User: The target is a DUF861 domain-containing protein from Rhodobacterales, and the binder is a nanobody, numbered sequentially along its chain.

Target: MAARFFALDPHGPQGGIQPGSSIDIANVLSGTPNERSASFASLGARFDVGIFVSDAYEERIDDYPVFEVMVILDGHATAESDDGVVTALEPGRVYLLEPGWSGTWRQSEAVRKFTVVFQP

Starting nanobody: QVQLVETGGGLVQPGGSLKLSCAASGSIFRIYLMGWYRQAPGKQRELVATMNFKGFTASEDSVKGRFTISRDNAKNTVYLQMNSLKPEDTAVYYCNADRGYGKGGDYWGQGTQVTVSS

The two are predicted to dock like this:
Amino acid sequence: MAARFFALDPHGPQGGIQPGSSIDIANVLSGTPNERSASFASLGARFDVGIFVSDAYEERIDDYPVFEVMVILDGHATAESDDGVVTALEPGRVYLLEPGWSGTWRQSEAVRKFTVVFQP
Amino acid sequence: QVQLVETGGGLVQPGGSLKLSCAASGSIFRIYLMGWYRQAPGKQRELVATMNFKGFTASEDSVKGRFTISRDNAKNTVYLQMNSLKPEDTAVYYCNADRGYGKGGDYWGQGTQVTVSS
């Protein structure tokens, strides 16, 4: 495969954004996420760069499995750790979620984000 | 403890197709990196295709366009659709569940034999 240098389109790769299934509906506390996503690049599925879009919803997260960097493009959310720390997620800001994290994800509006996922 | 059971192997002619299934115990799909590997006699086990918990996939160049990994979350099952099979695809195919987080060992199935010959 030839190496590439390219911009990540904030509206998705060629072929567009497709319905996704990474949100476990058993953990949804409220709302209907209507998850859509696409991958820009992947290395053995252990390193993946993607885009995610979801409607307002709330989700319980237990023992998140990977490192994830989130670049918020649109919308707002909060992440409340089980230890009580609340992080506000805002457009133009970048966040890191570490493996093992547990807490509650709350989105009162649609969110669009780039994600970088690393599974060691 | 995660248990993985592969099915769907068999004897097929060159150019044929097979669909392998890997049934997992419990609801593990969203937590693990799932993969298909194969090992031909006298060769090292090699990666064929993987899928991460977000549903994104990767595959080895030699099978791109011919093999597709997919999953059915409701059945806790990962599939490998194999098309345009060639004699060099003959191998034992193994399903793997890997946390990828450095938490120790992978979980492996016992394998299913695929034989491509006329």
């Amino acid at each position: 495969m030839a190496a590439r240098f390219f911009a990540l389109d904030p509206h998705g790769p060629q072929g567009g954004i497709q319905p996704g299934s990474s949100i476990d509906i058993a953990n949804v506390l409220s709302g209907t996420p209507n998850e859509r996503s696409a991958s820009f690049a992947s290395l053995g599925a252990r390193f993946d760069v993607g885009i995610f879009v979801s409607d307002a919803y709330e989700e319980r997260i237990d023992d998140y499995p990977v490192f994830e960097v989130m670049v918020i493009l649109d919308g707002h959310a909060t992440a409340e750790s089980d230890d009580g720390v609340v992080t506000a997620l805002e457009p133009g800001r970048v966040y890191l979620l570490e493996p093992g994290w547990s807490g509650t994800w709350r989105q009162s509006e649609a969110v669009r984000k780039f994600t970088v996922v690393f599974q060691p | 403890q995660v248990q993985l059971v592969e099915t769907g192997g068999g004897l097929v002619q060159p150019g044929g197709s097979l669909k392998l299934s890997c049934a997992a115990s419990g609801s593990i799909f969203r937590i693990y990196l799932m993969g298909w590997y194969r090992q031909a006699p006298g060769k090292q086990r090699e990666l064929v295709a993987t899928m991460n918990f977000k549903g994104f996939t990767a595959s080895e160049d030699s099978v791109k366009g011919r093999f597709t990994i997919s999953r059915d979350n409701a059945k806790n099952t990962v599939y490998l659709q194999m098309n345009s099979l060639k004699p060099e695809d003959t191998a034992v195919y193994y399903c793997n569940a890997d946390r990828g987080y450095g938490k120790g060992g992978d979980y492996w199935g016992q394998g299913t034999q695929v034989t491509v010959s006329s």

Where do they meet?

Model: The target site includes loop residues S21 to D24, G44, A45, D63 to V66, P99 and P120, along with strand residues R46, D48, V117 and Q119. All structures and binding changes here are computed predictions, not measurements.

User: What do the nanobody replacements L33Y, K54L and R99E do?

Model: They come out behind in the prediction. Originally, L33 rests against target A45 and R46, K54 forms a salt bridge with target E68, and R99 grazes target P65. Leucine cannot keep that bridge, but the variant has no reliable placement, so the cause is uncertain.

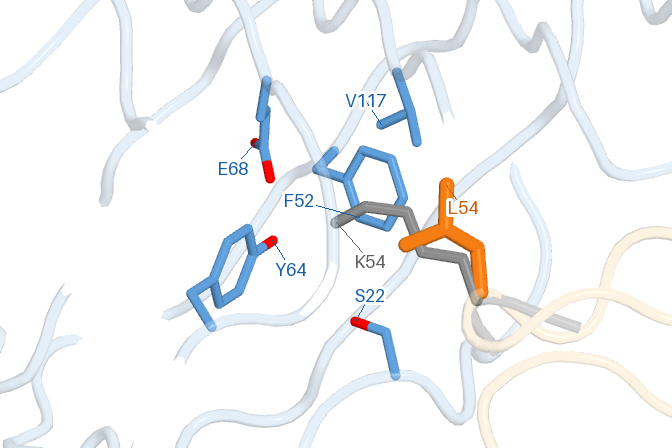
K54L near target S22, F52 and E68, with the old side chain gray, the new one orange and target residues blue. In every panel, a dashed line is a polar contact in that particular model; the text follows the consensus of the predictions, so the two can differ.

User: And G100F with Y101I, in CDR3?

Model: This pair also falls behind the start. G100 lies just within reach of target Q119, while Y101 covers target P99 and P120. The variant cannot be placed confidently; lost glycine flexibility or poorer proline packing might be responsible.

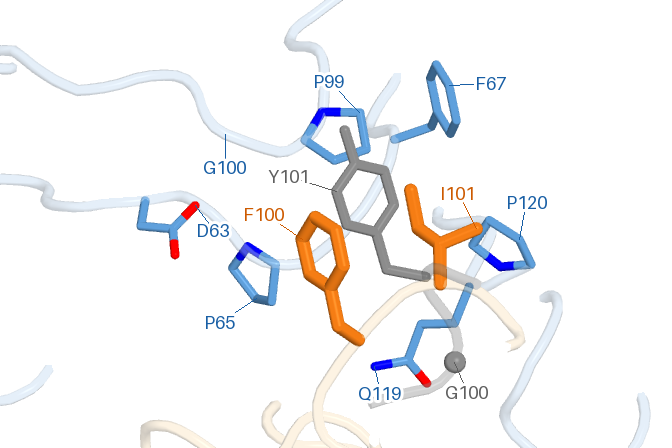
G100F and Y101I laid onto the earlier pose, near target P99, Q119 and P120.

User: What about I31P and F56V?

Model: They come out ahead, giving a new working design. Where I31 only brushed target P65, proline packs against it and makes a backbone hydrogen bond to target Q119. Valine keeps only target D48 from phenylalanine's broad footprint. Elsewhere, F53 and R99 gain hydrogen bonds to target Q119 and D63, respectively. A stiffer CDR1 or slimmer CDR2 may improve seating.

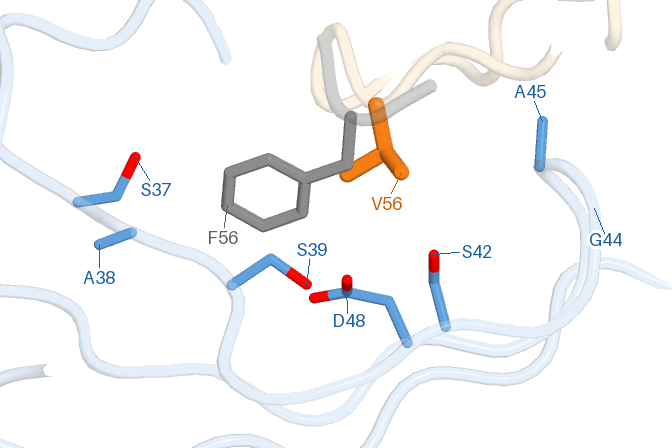
F56V beside target S37, A38, S39 and D48.

User: How does L33F fare alone?

Model: It moves ahead in the prediction and is kept. Both side chains touch target A45, R46 and Q119, but the larger, flat ring probably fills that space better. Binder V56 also gains contact with target A45.

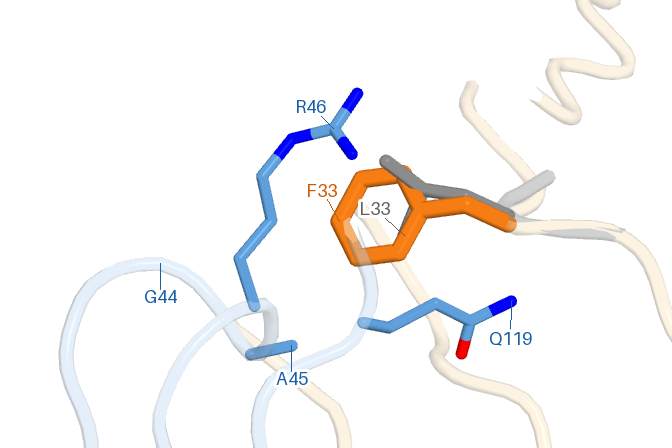
L33F beside target A45, R46 and Q119.

User: What happens with F53H, V56L and T57Y?

Model: The variant lands far behind, with no dependable pose. In the working design, F53 lies against target Y64, P65 and V66, V56 meets target A45 and D48, and T57 skims that alanine. Histidine may be too polar for its patch, or the larger neighbours may crowd CDR2.

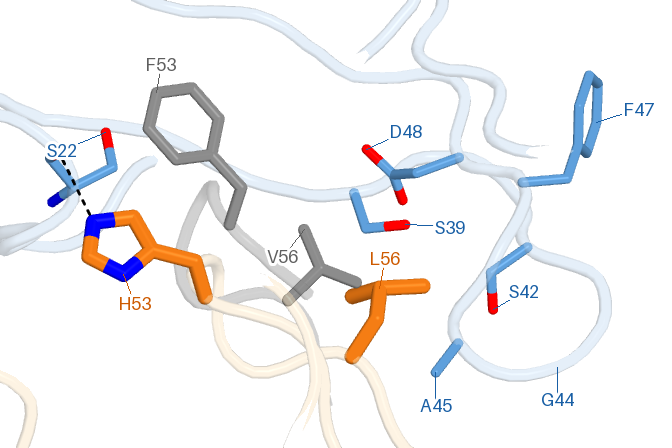
F53H and V56L with target S22, A45 and D48.

User: And F53Y with V56F?

Model: This round comes out far behind too. It adds a hydroxyl to the ring on target Y64, P65 and V66, and restores bulk beside target A45 and D48. Either could disturb the fit, and no trustworthy pose separates them.

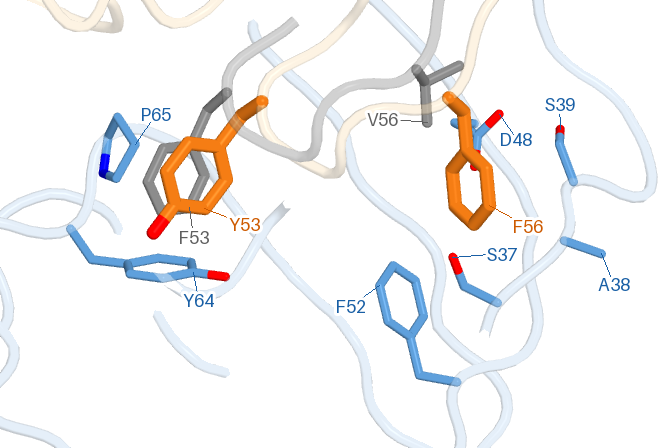
V56F and F53Y near target D48, Y64 and P65.

User: What about F33Y and Y101K?

Model: The prediction puts them far behind, without a settled arrangement. F33 contacts target A45, R46 and Q119, and Y101 contacts target F67, P99 and P120. The added hydroxyl may be awkward to bury, and lysine's charge may suit the nonpolar patch poorly.

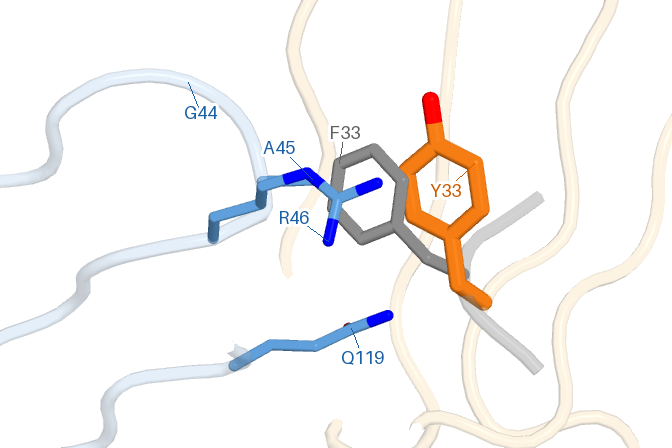
F33Y beside target G44, A45, R46 and Q119.

User: And P31G with F33V?

Model: They fall far behind the working design, where P31 rests on target P65 and bonds through its backbone to target Q119, and F33 covers target A45, R46 and Q119. Glycine may loosen CDR1, and valine may be too small to replace the ring, but the variant's placement is too uncertain to tell.

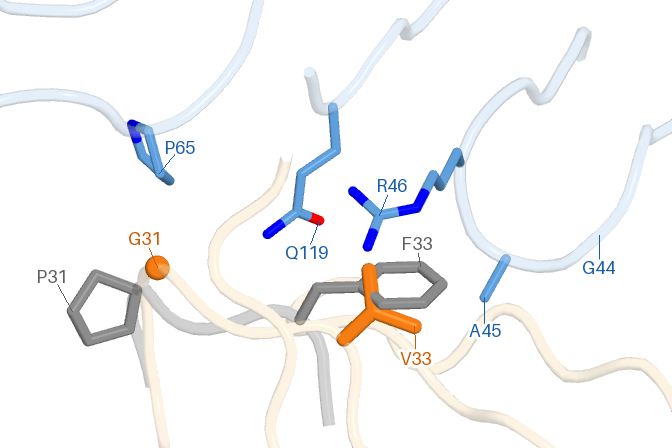
F33V and P31G near target A45, R46, P65 and Q119.

User: How do I28S, F53Y and K54M do?

Model: They come out ahead, and all three enter the working design. Position 28 has no lasting target contact either way. Y53 preserves the ring's packing and the backbone bond to target Q119. M54 still touches target S22 and V117, but gives up lysine's bonds to target Y64 and E68. Methionine might avoid a cost of burying charge, though no replacement is isolated. Tyrosine's acceptance here suggests V56F caused the trouble in their earlier pairing.

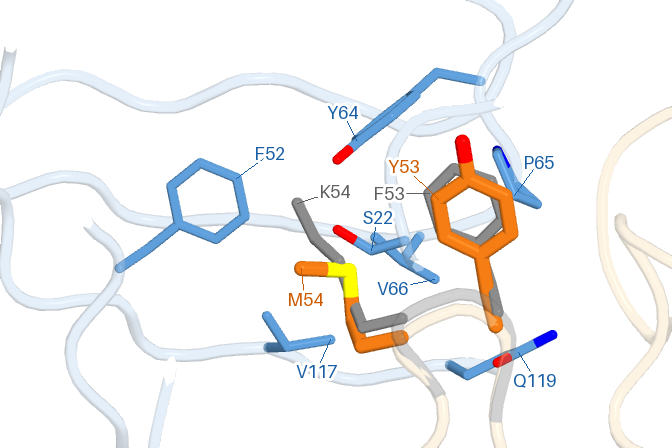
F53Y and K54M near target S22, Y64, P65, V66 and V117.

User: What about R30S with P31L?

Model: That pair drops far behind in the prediction. R30 makes a salt bridge with target D24 and hydrogen bonds to the backbone of target S21 and S22; serine scarcely reaches the aspartate. Binder R71 also loses its bonds to target S21. L31 retains proline's contacts, so losing arginine is the likelier cause.

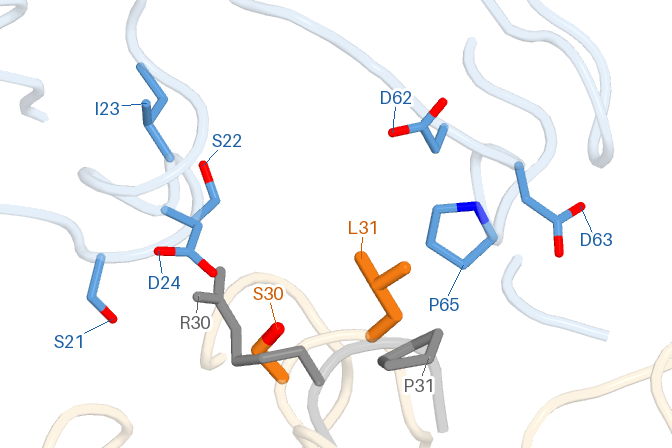
P31L and R30S near target S21, S22, D24 and P65.

User: And F33L with N52Q?

Model: They come out behind. L33 keeps target R46 but loses A45 and Q119. Q52 touches those two, yet lacks asparagine's hydrogen bond to the target A45 backbone, and binder T50 loses its bond to target G44. Side-chain length seems to matter against this loop.

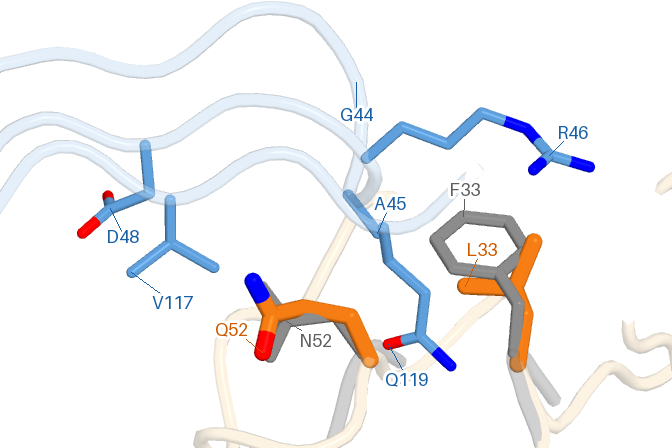
N52Q and F33L near target G44, A45, R46 and Q119.

User: What if F33L accompanies Y53F?

Model: This also trails the working design. F53 keeps tyrosine's contacts, whereas L33 again holds only target R46, and the bond from T50 to target G44 disappears. That repetition, with the earlier gain from L33F alone, points toward position 33.

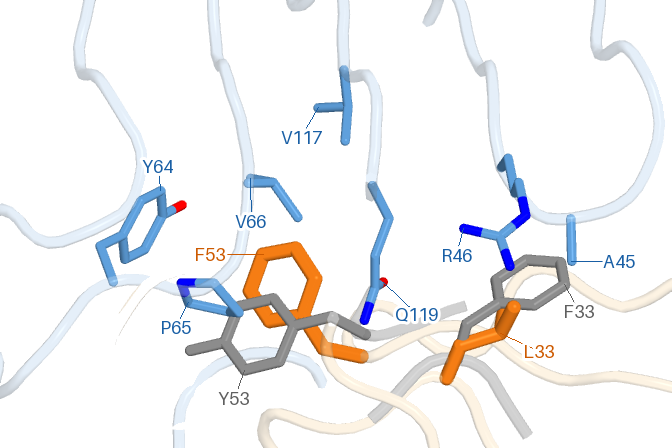
Y53F and F33L near target R46, Y64, P65 and Q119.

User: How about F33Y and Y53I?

Model: They finish far behind in the prediction. Y33 keeps the ring's contacts and adds a hydrogen bond to the target G44 backbone. I53 retains target P65 but loses Y64 and V66, while binder M54 leaves target V117. Branched isoleucine probably covers this patch less well than a ring, though Y33 may contribute too.

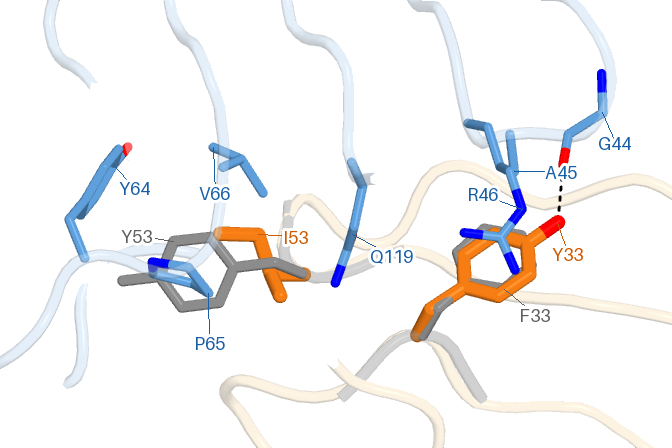
F33Y and Y53I near target G44, Y64, P65 and V66.

User: And F33T with M54L?

Model: Far behind again, with the nanobody's position unresolved. Threonine removes the ring against target A45, R46 and Q119, and leucine puts a branched chain where flexible methionine meets target S22 and V117. Either might spoil the packing.

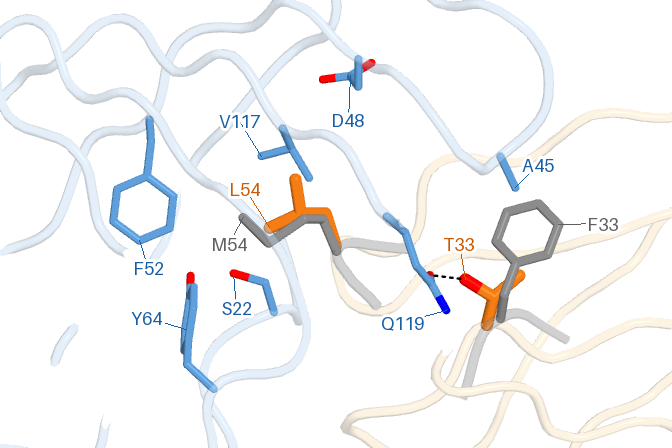
M54L and F33T near target S22, A45, V117 and Q119.

User: What do Y32I, G100K and Y101F do?

Model: Together they come out far behind. Beforehand, Y32 and G100 only brush target Q119 and P120, respectively, while Y101 rests on target P99 and P120. No convincing pose emerges, and those contacts do not explain the drop.

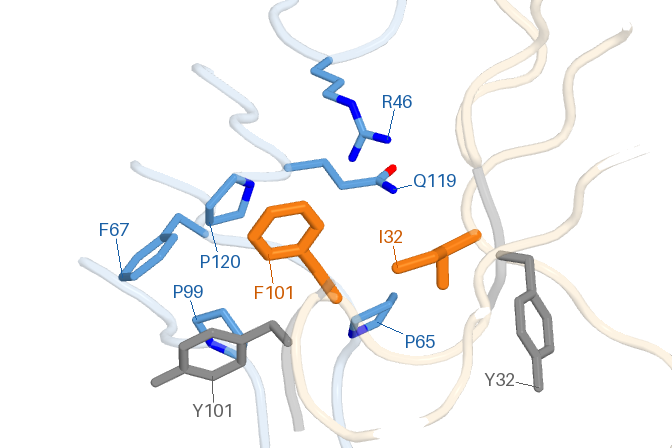
Y101F and Y32I near target P99, Q119 and P120.

User: And A58M with Y101L?

Model: They come out about level in the prediction, so the working design stays. M58 touches target G44 as alanine did, and L101 keeps tyrosine's contacts with target P99 and P120. This suggests the prolines need a nonpolar partner, not necessarily a ring.

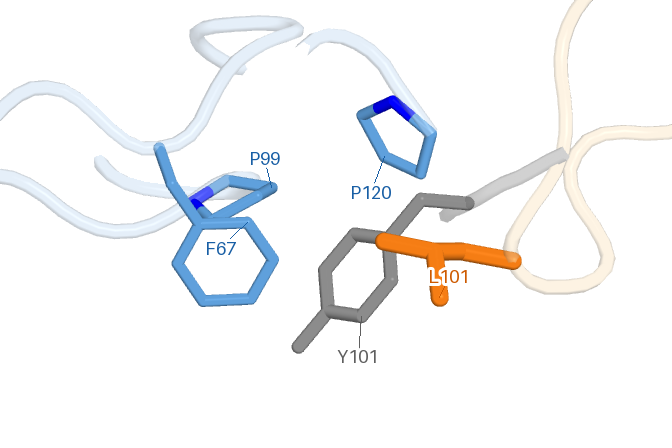
Y101L beside target F67, P99 and P120.

User: Which design is best overall?

Model: The one carrying I28S, I31P, L33F, F53Y, K54M and F56V. It comes out far ahead of the start, with a confidently predicted interface.

Its sequence: QVQLVETGGGLVQPGGSLKLSCAASGSSFRPYFMGWYRQAPGKQRELVATMNYMGVTASEDSVKGRFTISRDNAKNTVYLQMNSLKPEDTAVYYCNADRGYGKGGDYWGQGTQVTVSS

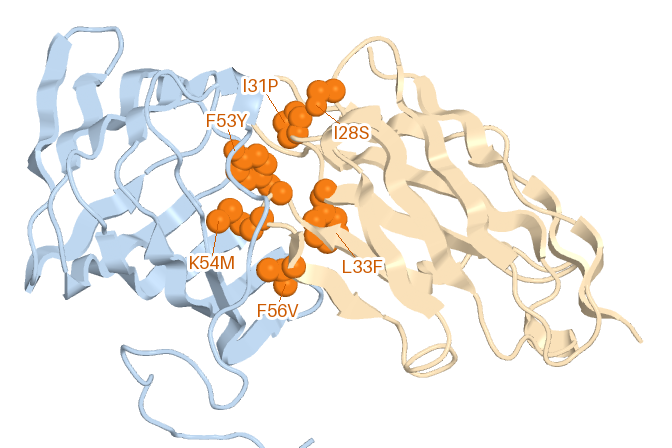
The whole final complex, with the target pale blue, the binder pale orange and side chains that differ from the start as orange spheres.

User: What does this target want from a binder?

Model: The predictions favor phenylalanine at binder position 33, against target A45, R46 and Q119, and tyrosine or phenylalanine at 53, across target Y64, P65 and V66. Around these rings they favor rigid P31, flexible M54 and compact V56, although each arrived with other replacements.

Polar contacts complete the modelled interface: R30 and R71 hold the target's S21 to D24 loop, T50 and N52 bond to the target backbone at G44 and A45, and D98 and R99 pair with target R46 and D63. Position 101 appears to accept tyrosine or leucine against the target prolines.

Judging mostly from combined replacements, the predictions argue against shortening R30, using smaller residues or tyrosine at 33, lengthening N52, putting histidine or isoleucine at 53, placing leucine at 54, or adding bulk at 56.